# Shaping a nanobody against a bacterial nucleoid-associated protein

The target is the bacterial nucleoid-associated protein GH141_02815, possibly just one domain of it: MKQADLLRKAQEIQKKMADIMAAARGQAASGGGMVKAVADGNGTILKLKIEREVIDPEESQMLEDLVIAAVNEARRKAKQAAQAEVQKVIGIPFPGLF

The starting binder is a 122-residue nanobody: QVQLVETGGGLVQAGGSLRLSCAASGNISIFPWMGWYRQAPGKQRELVAAITAKGKTIYADSVQGRFTISRDNAKNAVYLQMNSLTPEDTAVYFCNAEKLSRPLGGRLLDYWGQGTQVTVSS

The two are predicted to dock like this:
């Protein structure tokens, strides 16, 4: 395999991986759906919805905890979805790639 | 670790009332969020009512004004008073407690009971 062909194939794989990471989605909720979050495979939070019922100055720490929980779980699910798609592309398990 | 056990379910005619109880095996004062959820056959589990450690209550729109949640930290119990029941309230009702575990990377720890059946006949 020529040096130029190897480099081109590596760049194609890198682009496929980047596309997979950006396209992957994870969503999660806490507080019975009162807080919802959506993340992509890069860990970016794309959406955060907080229902009015949990917005209370006297319960601010509860709201903070619900948000942290929803965001962290959404990010975990998105990463897991991306890893599953990467595994289909490269054909072998690659834990810790992300 | 906390175990939750629901009681008080059963068969009731439309317009009737039931009181559900959730007994916890441990101290419930550490849970900033406790609640009742329900799941009808073929449907997703949904929040019915929640109560915070400070006593704030939150209700689903479909039960507002008919249901009342309360908690008794001394007895380690949470209650759901259900009035003016309709067949649409028929479901398995689950007790839940949630808290954030910061040592486990900010994960949600949640605990669920086995559920109690509520059936409302027309």

The site combines a helical face (M62, D65, L66, I68, A69, N72, E73, R76), a glycine loop (G31, G32) flanked by strand residues (A29, S30, M34), and a largely acidic loop (E53, V54, D56, E58, E59). Residues are numbered sequentially along each chain, without an antibody numbering scheme.

Every structure and binding effect here is computed, not measured. Each mutant is built on the current lead, the best design so far, and compared with it.

## CDR3 and the target's helix

What does E98A/G106L/D110E, all in CDR3, do to the starting design? It is predicted to be very harmful. In the lead, the binder's E98 hydrogen-bonds to the backbone of target G31, and its G106 makes a backbone hydrogen bond to target N72, while D110 has no steady partner. The mutant cannot be placed reliably on the target, and the blame cannot be assigned to one mutation.

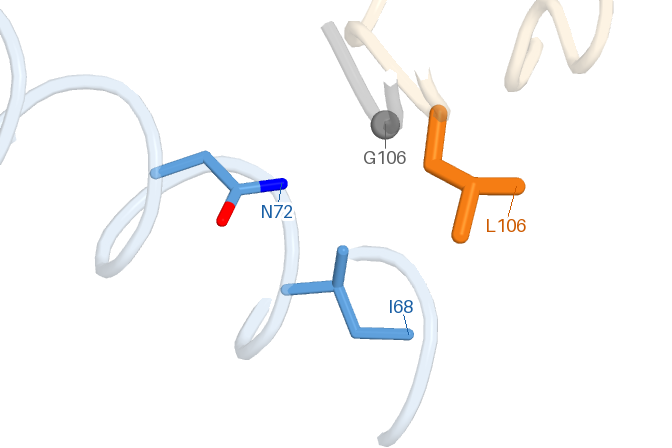
G106L beside target I68 and N72, with the old side chain in gray, the new one in orange and target residues in blue. Here and below, any dashes link polar atoms that lie close in one sampled model; some don't hold up in repeat predictions, and the text doesn't count them.

How about R102Y/L108A, also in CDR3? This mutant scores below the lead. The binder's R102 forms a salt bridge with target D65, and its L108 rests against target A69. Tyrosine lacks the charge and alanine the reach, so either loss could explain why the model finds no dependable pose.

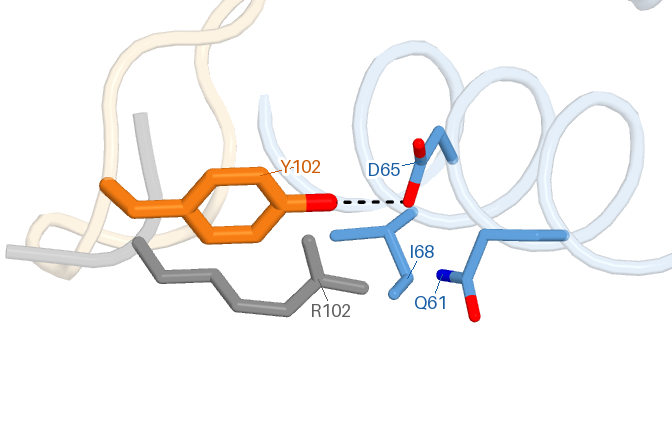
R102Y with target Q61, D65 and I68.

Does E98Q, near the base of CDR3, matter? It is predicted to be harmless, and the lead stays. Glutamine keeps the hydrogen bond to the backbone of target G31, which suggests that this contact needs no negative charge.

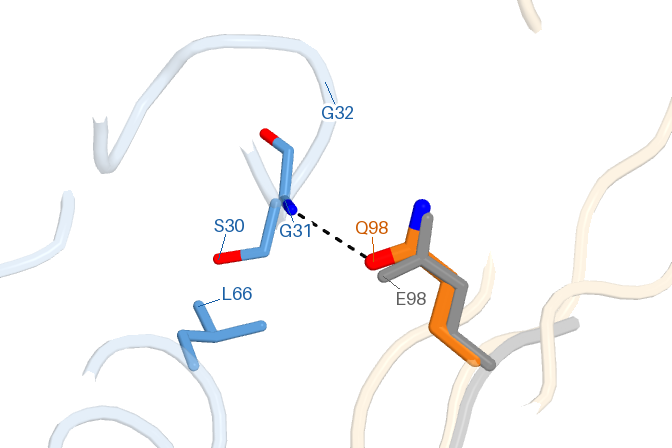
E98Q near target S30, G31, G32 and L66.

## CDR1, CDR2 and the margins of the interface

What happens with W33N in CDR1? The mutant is less likely to bind, by the model. The binder's tryptophan lies against target G31, V54 and L66, whereas the asparagine version has no reliable pose. A small polar side chain is probably a poor cover for this mostly nonpolar patch.

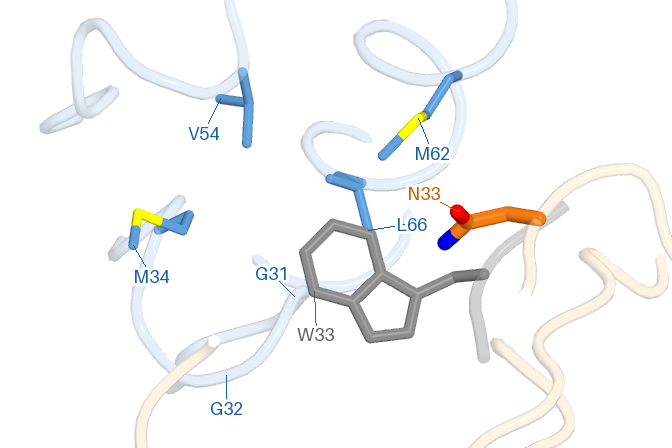
W33N amid target G31, G32, M34, V54, M62 and L66.

Does K99G/P103A in CDR3 change anything? It scores about level with the lead and is not kept. Neither binder position touches the target steadily before or after, and the loop seems to tolerate the extra flexibility.

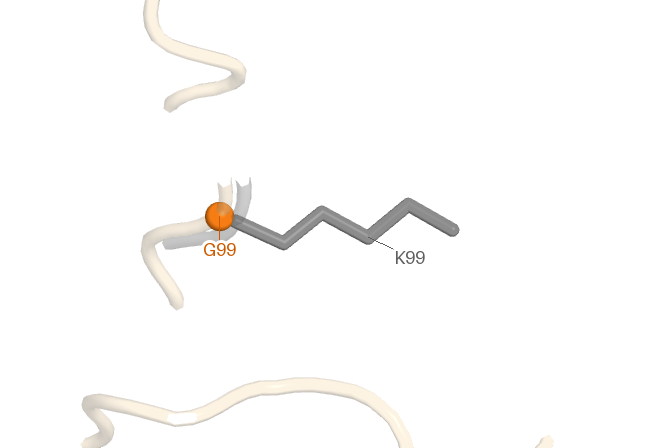
K99G, with no target residue close enough to draw.

What about T57R/P103A/D110E, spanning CDR2 and CDR3? It is predicted to be helpful and becomes the current lead. None of these binder positions has a steady contact in either design, so the contacts do not explain the gain, and no single mutation can take the credit.

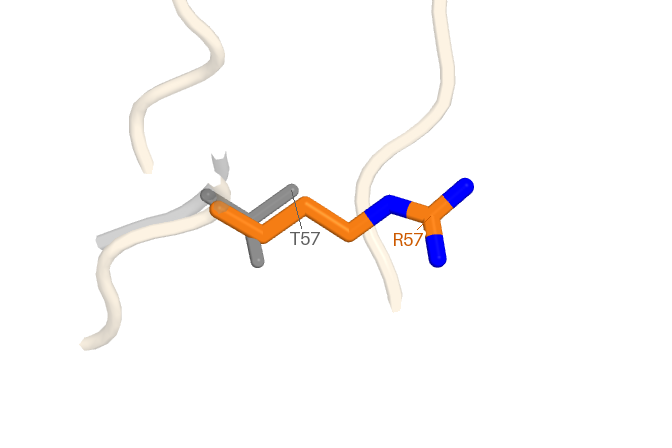
T57R, with no target residue within drawing range.

How does P32V/I58L/R102K, one mutation in each CDR, compare? It scores below the new lead. Proline at binder position 32 grazes target M62, and valine only adds glancing contacts with target D65 and L66. Leucine at 58 loosens isoleucine's contact with target E53. Lysine at 102 stays positive but drops the salt bridge to target D65, perhaps lacking arginine's reach. The binder's K54 also lets go of target E58 and E59, and a new hydrogen bond from its E98 to target G32 does not compensate.

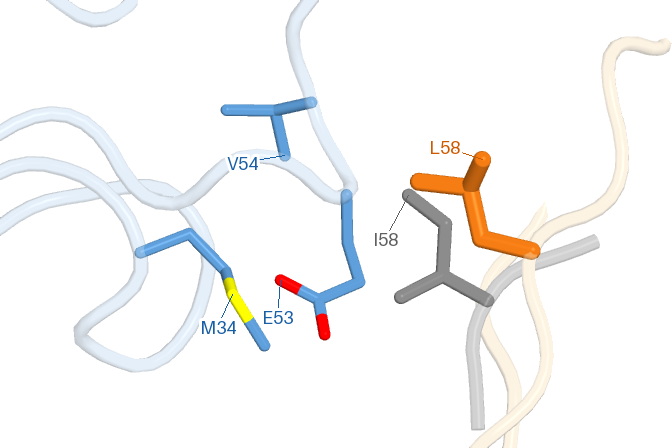
I58L next to target M34, E53 and V54.

## Around the target's G31 and N72

What comes of E98Q/G106V in CDR3? The model rates it less likely to bind. Both binder positions keep their hydrogen bonds, to target G31 and N72 respectively, and valine adds contact with target I68. The binder's G105, however, loses its backbone bond to target N72. Since E98Q was neutral on the earlier lead, suspicion falls on the branched valine, which may constrain the loop.

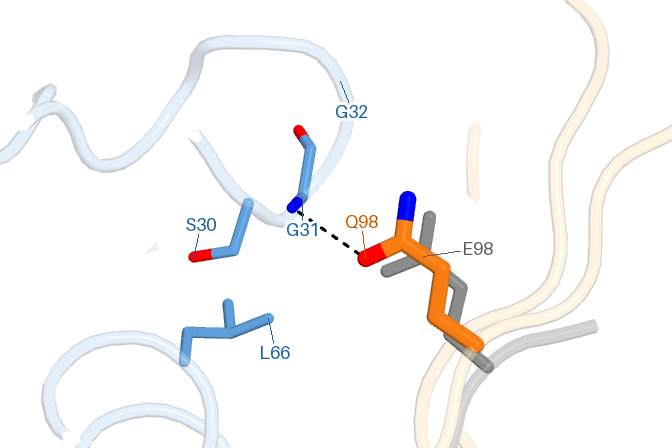
E98Q alongside target S30, G31, G32 and L66.

And G106L by itself? It is predicted to be harmless, though it is not carried forward. Leucine keeps glycine's backbone bond to target N72 and leans on target I68. The binder's G105 again loses its bond, so that loss alone seems affordable. Meanwhile the binder's W33 gains target M34, and its framework Y37 gains a hydrogen bond to target G31.

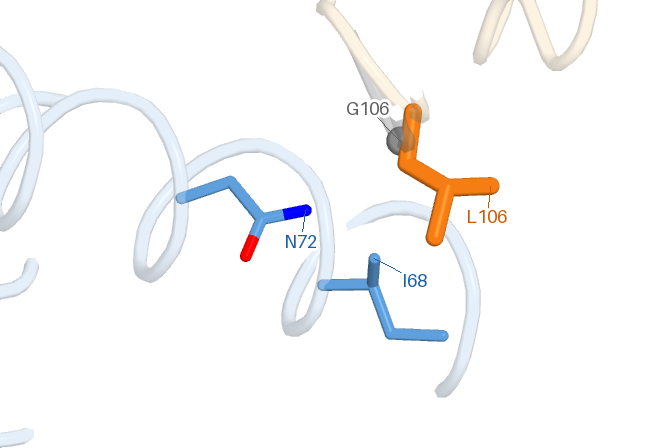
G106L with target I68 and N72.

How does W33Y fare in CDR1? It scores below the lead. Tyrosine still touches target G31 and M62 and adds a hydrogen bond to the G31 backbone, but it gives up tryptophan's contacts with target V54 and L66. Together with W33N, this suggests that broad nonpolar coverage is worth more here than an added polar bond.

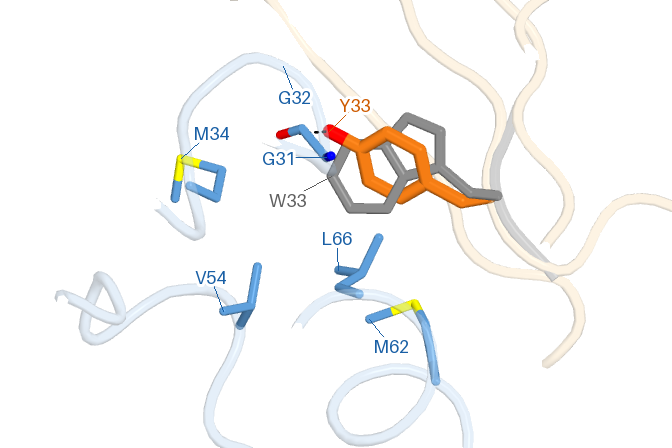
W33Y among target G31, G32, M34, V54, M62 and L66.

## The charged edges

What is the effect of K54R/G106S/R107K, across CDR2 and CDR3? It is predicted to be harmful. Arginine at binder position 54 keeps lysine's contacts with target E58 and E59 and adds a salt bridge to E58. Serine at 106 keeps the bond to target N72, although the binder's G105 loses its own. Lysine at 107 no longer sits by the like-charged target R76. The charge changes look favorable, so the contacts offer no clear explanation.

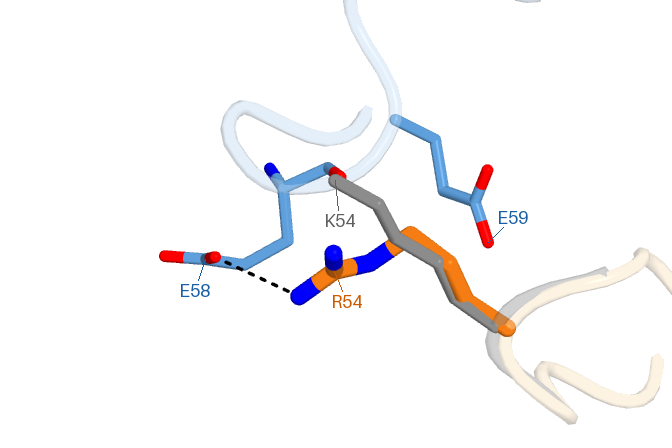
K54R facing target E58 and E59.

Where does G105K/R107G in CDR3 land? The mutant scores below the lead. Glycine at binder position 107 removes the like charge near target R76, but lysine at 105 only brushes target N72, where glycine made a backbone bond. The binder's R102 also loses its salt bridge to target D65, and its K56 loosens against target D56. Moving a glycine along the loop may reshape it.

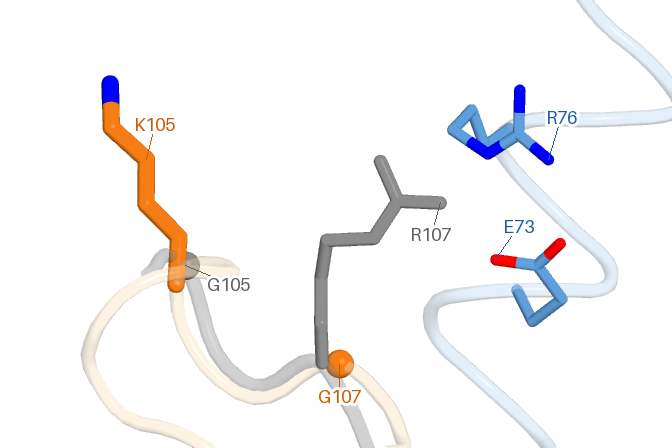
G105K and R107G near target E73 and R76.

What does the model make of T52N/I58M/R107K, in CDR2 and CDR3? It finds the mutant less likely to bind. Asparagine at binder position 52 keeps the hydrogen bond to target E59 but loses threonine's snug fit against target E59 and M62. Methionine at 58 shifts from target E53 to M62, and lysine at 107 has no steady partner. The binder's K54 also loses its bond to target E58, so CDR2 may sit less well on the acidic loop.

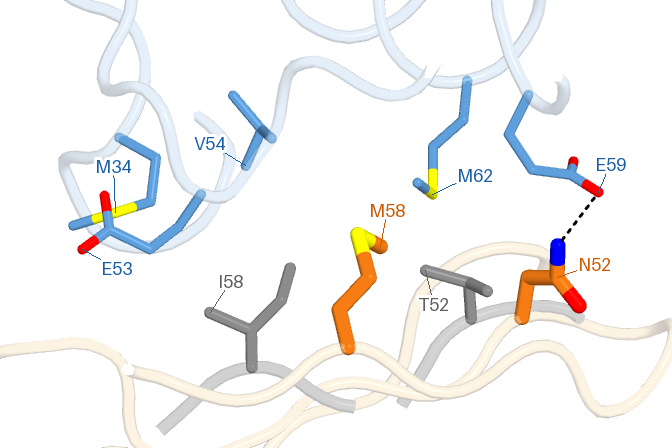
I58M and T52N with target M34, E53, V54, E59 and M62.

## The base and tip of CDR3

What follows from I30R/E98A, in CDR1 and CDR3? This mutant scores above the lead and replaces it. Binder position 30 has no steady contact before or after, and alanine at 98 gives up the hydrogen bond to target G31. The binder's W33 and L108 also slip from target V54 and S30, respectively. The contacts do not explain the gain, though removing a partly buried charge could help.

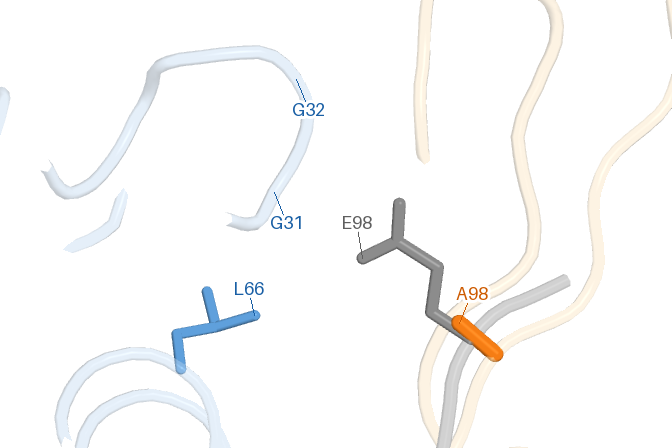
E98A beside target G31, G32 and L66.

How does G106L do on this lead? It is predicted to be very harmful. The lead bonds to target N72 through the backbone of its G106, while the mutant has no trustworthy pose. This mutation was neutral with glutamate at binder position 98, and both of its large drops come with alanine there. Perhaps CDR3 can absorb a change at one of these positions but not at both.

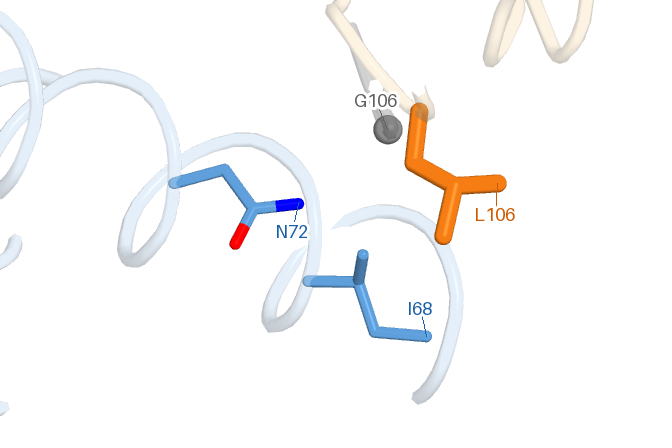
G106L against target I68 and N72.

What does K99G do alone? It is predicted to be helpful and becomes the current lead. The binder's lysine had no steady contact, and the glycine just grazes target A69. Elsewhere, the binder's W33 picks up target M34 and V54 and its Y37 bonds to the target G31 backbone, while its G105 releases target N72. A more flexible CDR3 base may let the nanobody settle closer. The mutation made no difference alongside P103A earlier, so context appears to matter here too.

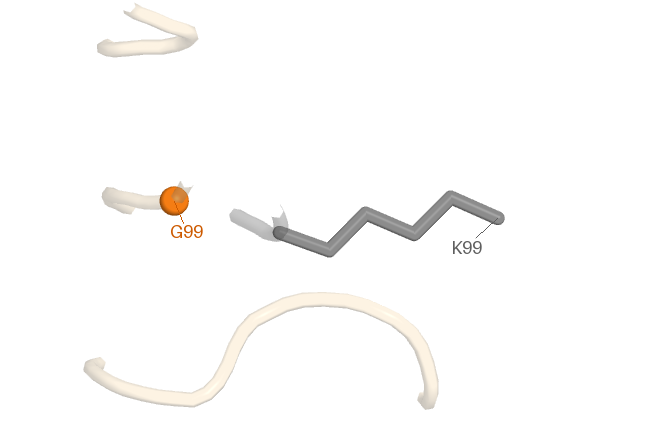
K99G, with no target residue near enough to show.

How does T52L/R102Y/G106R, in CDR2 and CDR3, turn out? It scores far below the lead. Leucine cannot make the hydrogen bond from binder T52 to target E59, tyrosine cannot form R102's salt bridge to target D65, and arginine adds bulk where binder G106 meets target N72. No reliable pose emerges, and any of these changes could contribute.

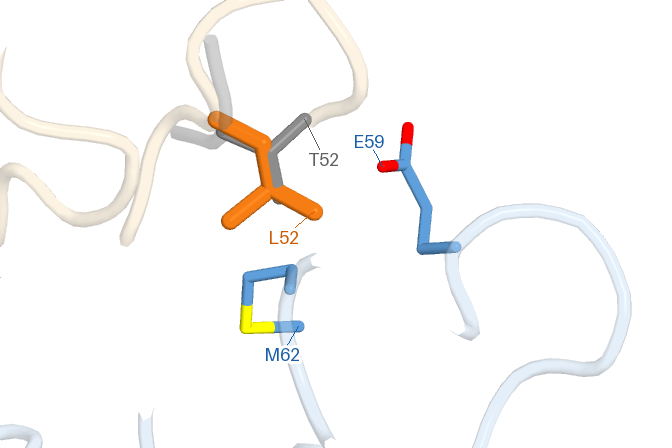
T52L near target E59 and M62.

What about A98N/G106S in CDR3? The pair is less likely to bind, by the model. Alanine at binder position 98 only skims target G31 and L66, whereas asparagine presses on both, reaches target S30 and hydrogen-bonds to G31. Serine at 106 keeps the bond to target N72. However, the binder's E110 loses its contacts with target S30 and G31, so asparagine may simply displace a useful neighbor.

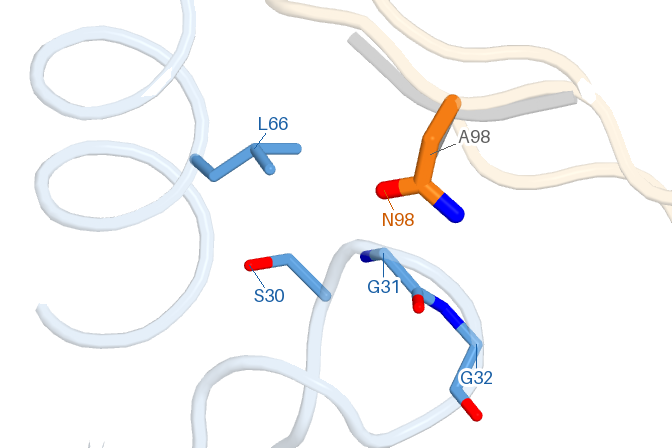
A98N with target S30, G31, G32 and L66.

## The whole interface

The best design carries I30R/T57R/E98A/K99G/P103A/D110E: QVQLVETGGGLVQAGGSLRLSCAASGNISRFPWMGWYRQAPGKQRELVAAITAKGKRIYADSVQGRFTISRDNAKNAVYLQMNSLTPEDTAVYFCNAAGLSRALGGRLLEYWGQGTQVTVSS

It scores far above the starting nanobody, and the model is confident in its interface.

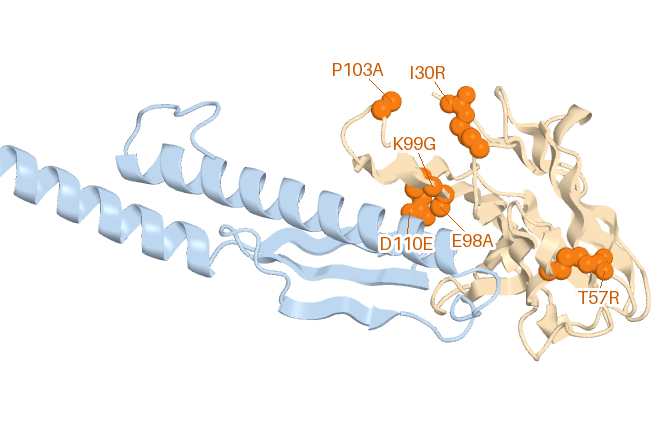
The final complex, with the target in pale blue, the binder in pale orange and side chains that differ from the start as orange spheres.

The predictions favor a large nonpolar ring at binder position 33, with tryptophan covering target G31, M34, V54, M62 and L66. The target's glycine loop offers backbone hydrogen bonds, taken by the binder's Y37 and E110, with framework W112 alongside. Small residues at 98 and 99 suit this arrangement.

On the target's acidic loop, the favored CDR2 has a compact hydrogen-bonding threonine at 52, lysines at 54 and 56, and isoleucine at 58. Along the helix, the favored CDR3 has leucines at 100 and 108 around target A69, arginine at 102 for target D65, and glycine at 106 for target N72. Most of these preferences rest on combined mutants or on contacts alone.

The predictions argue against shrinking W33, replacing R102, or adding bulk at 106 once 98 is alanine. Mutants that remove the binder's R107 from beside target R76 bring no net gain, and extra contacts alone do not make a mutant more likely to bind in the model.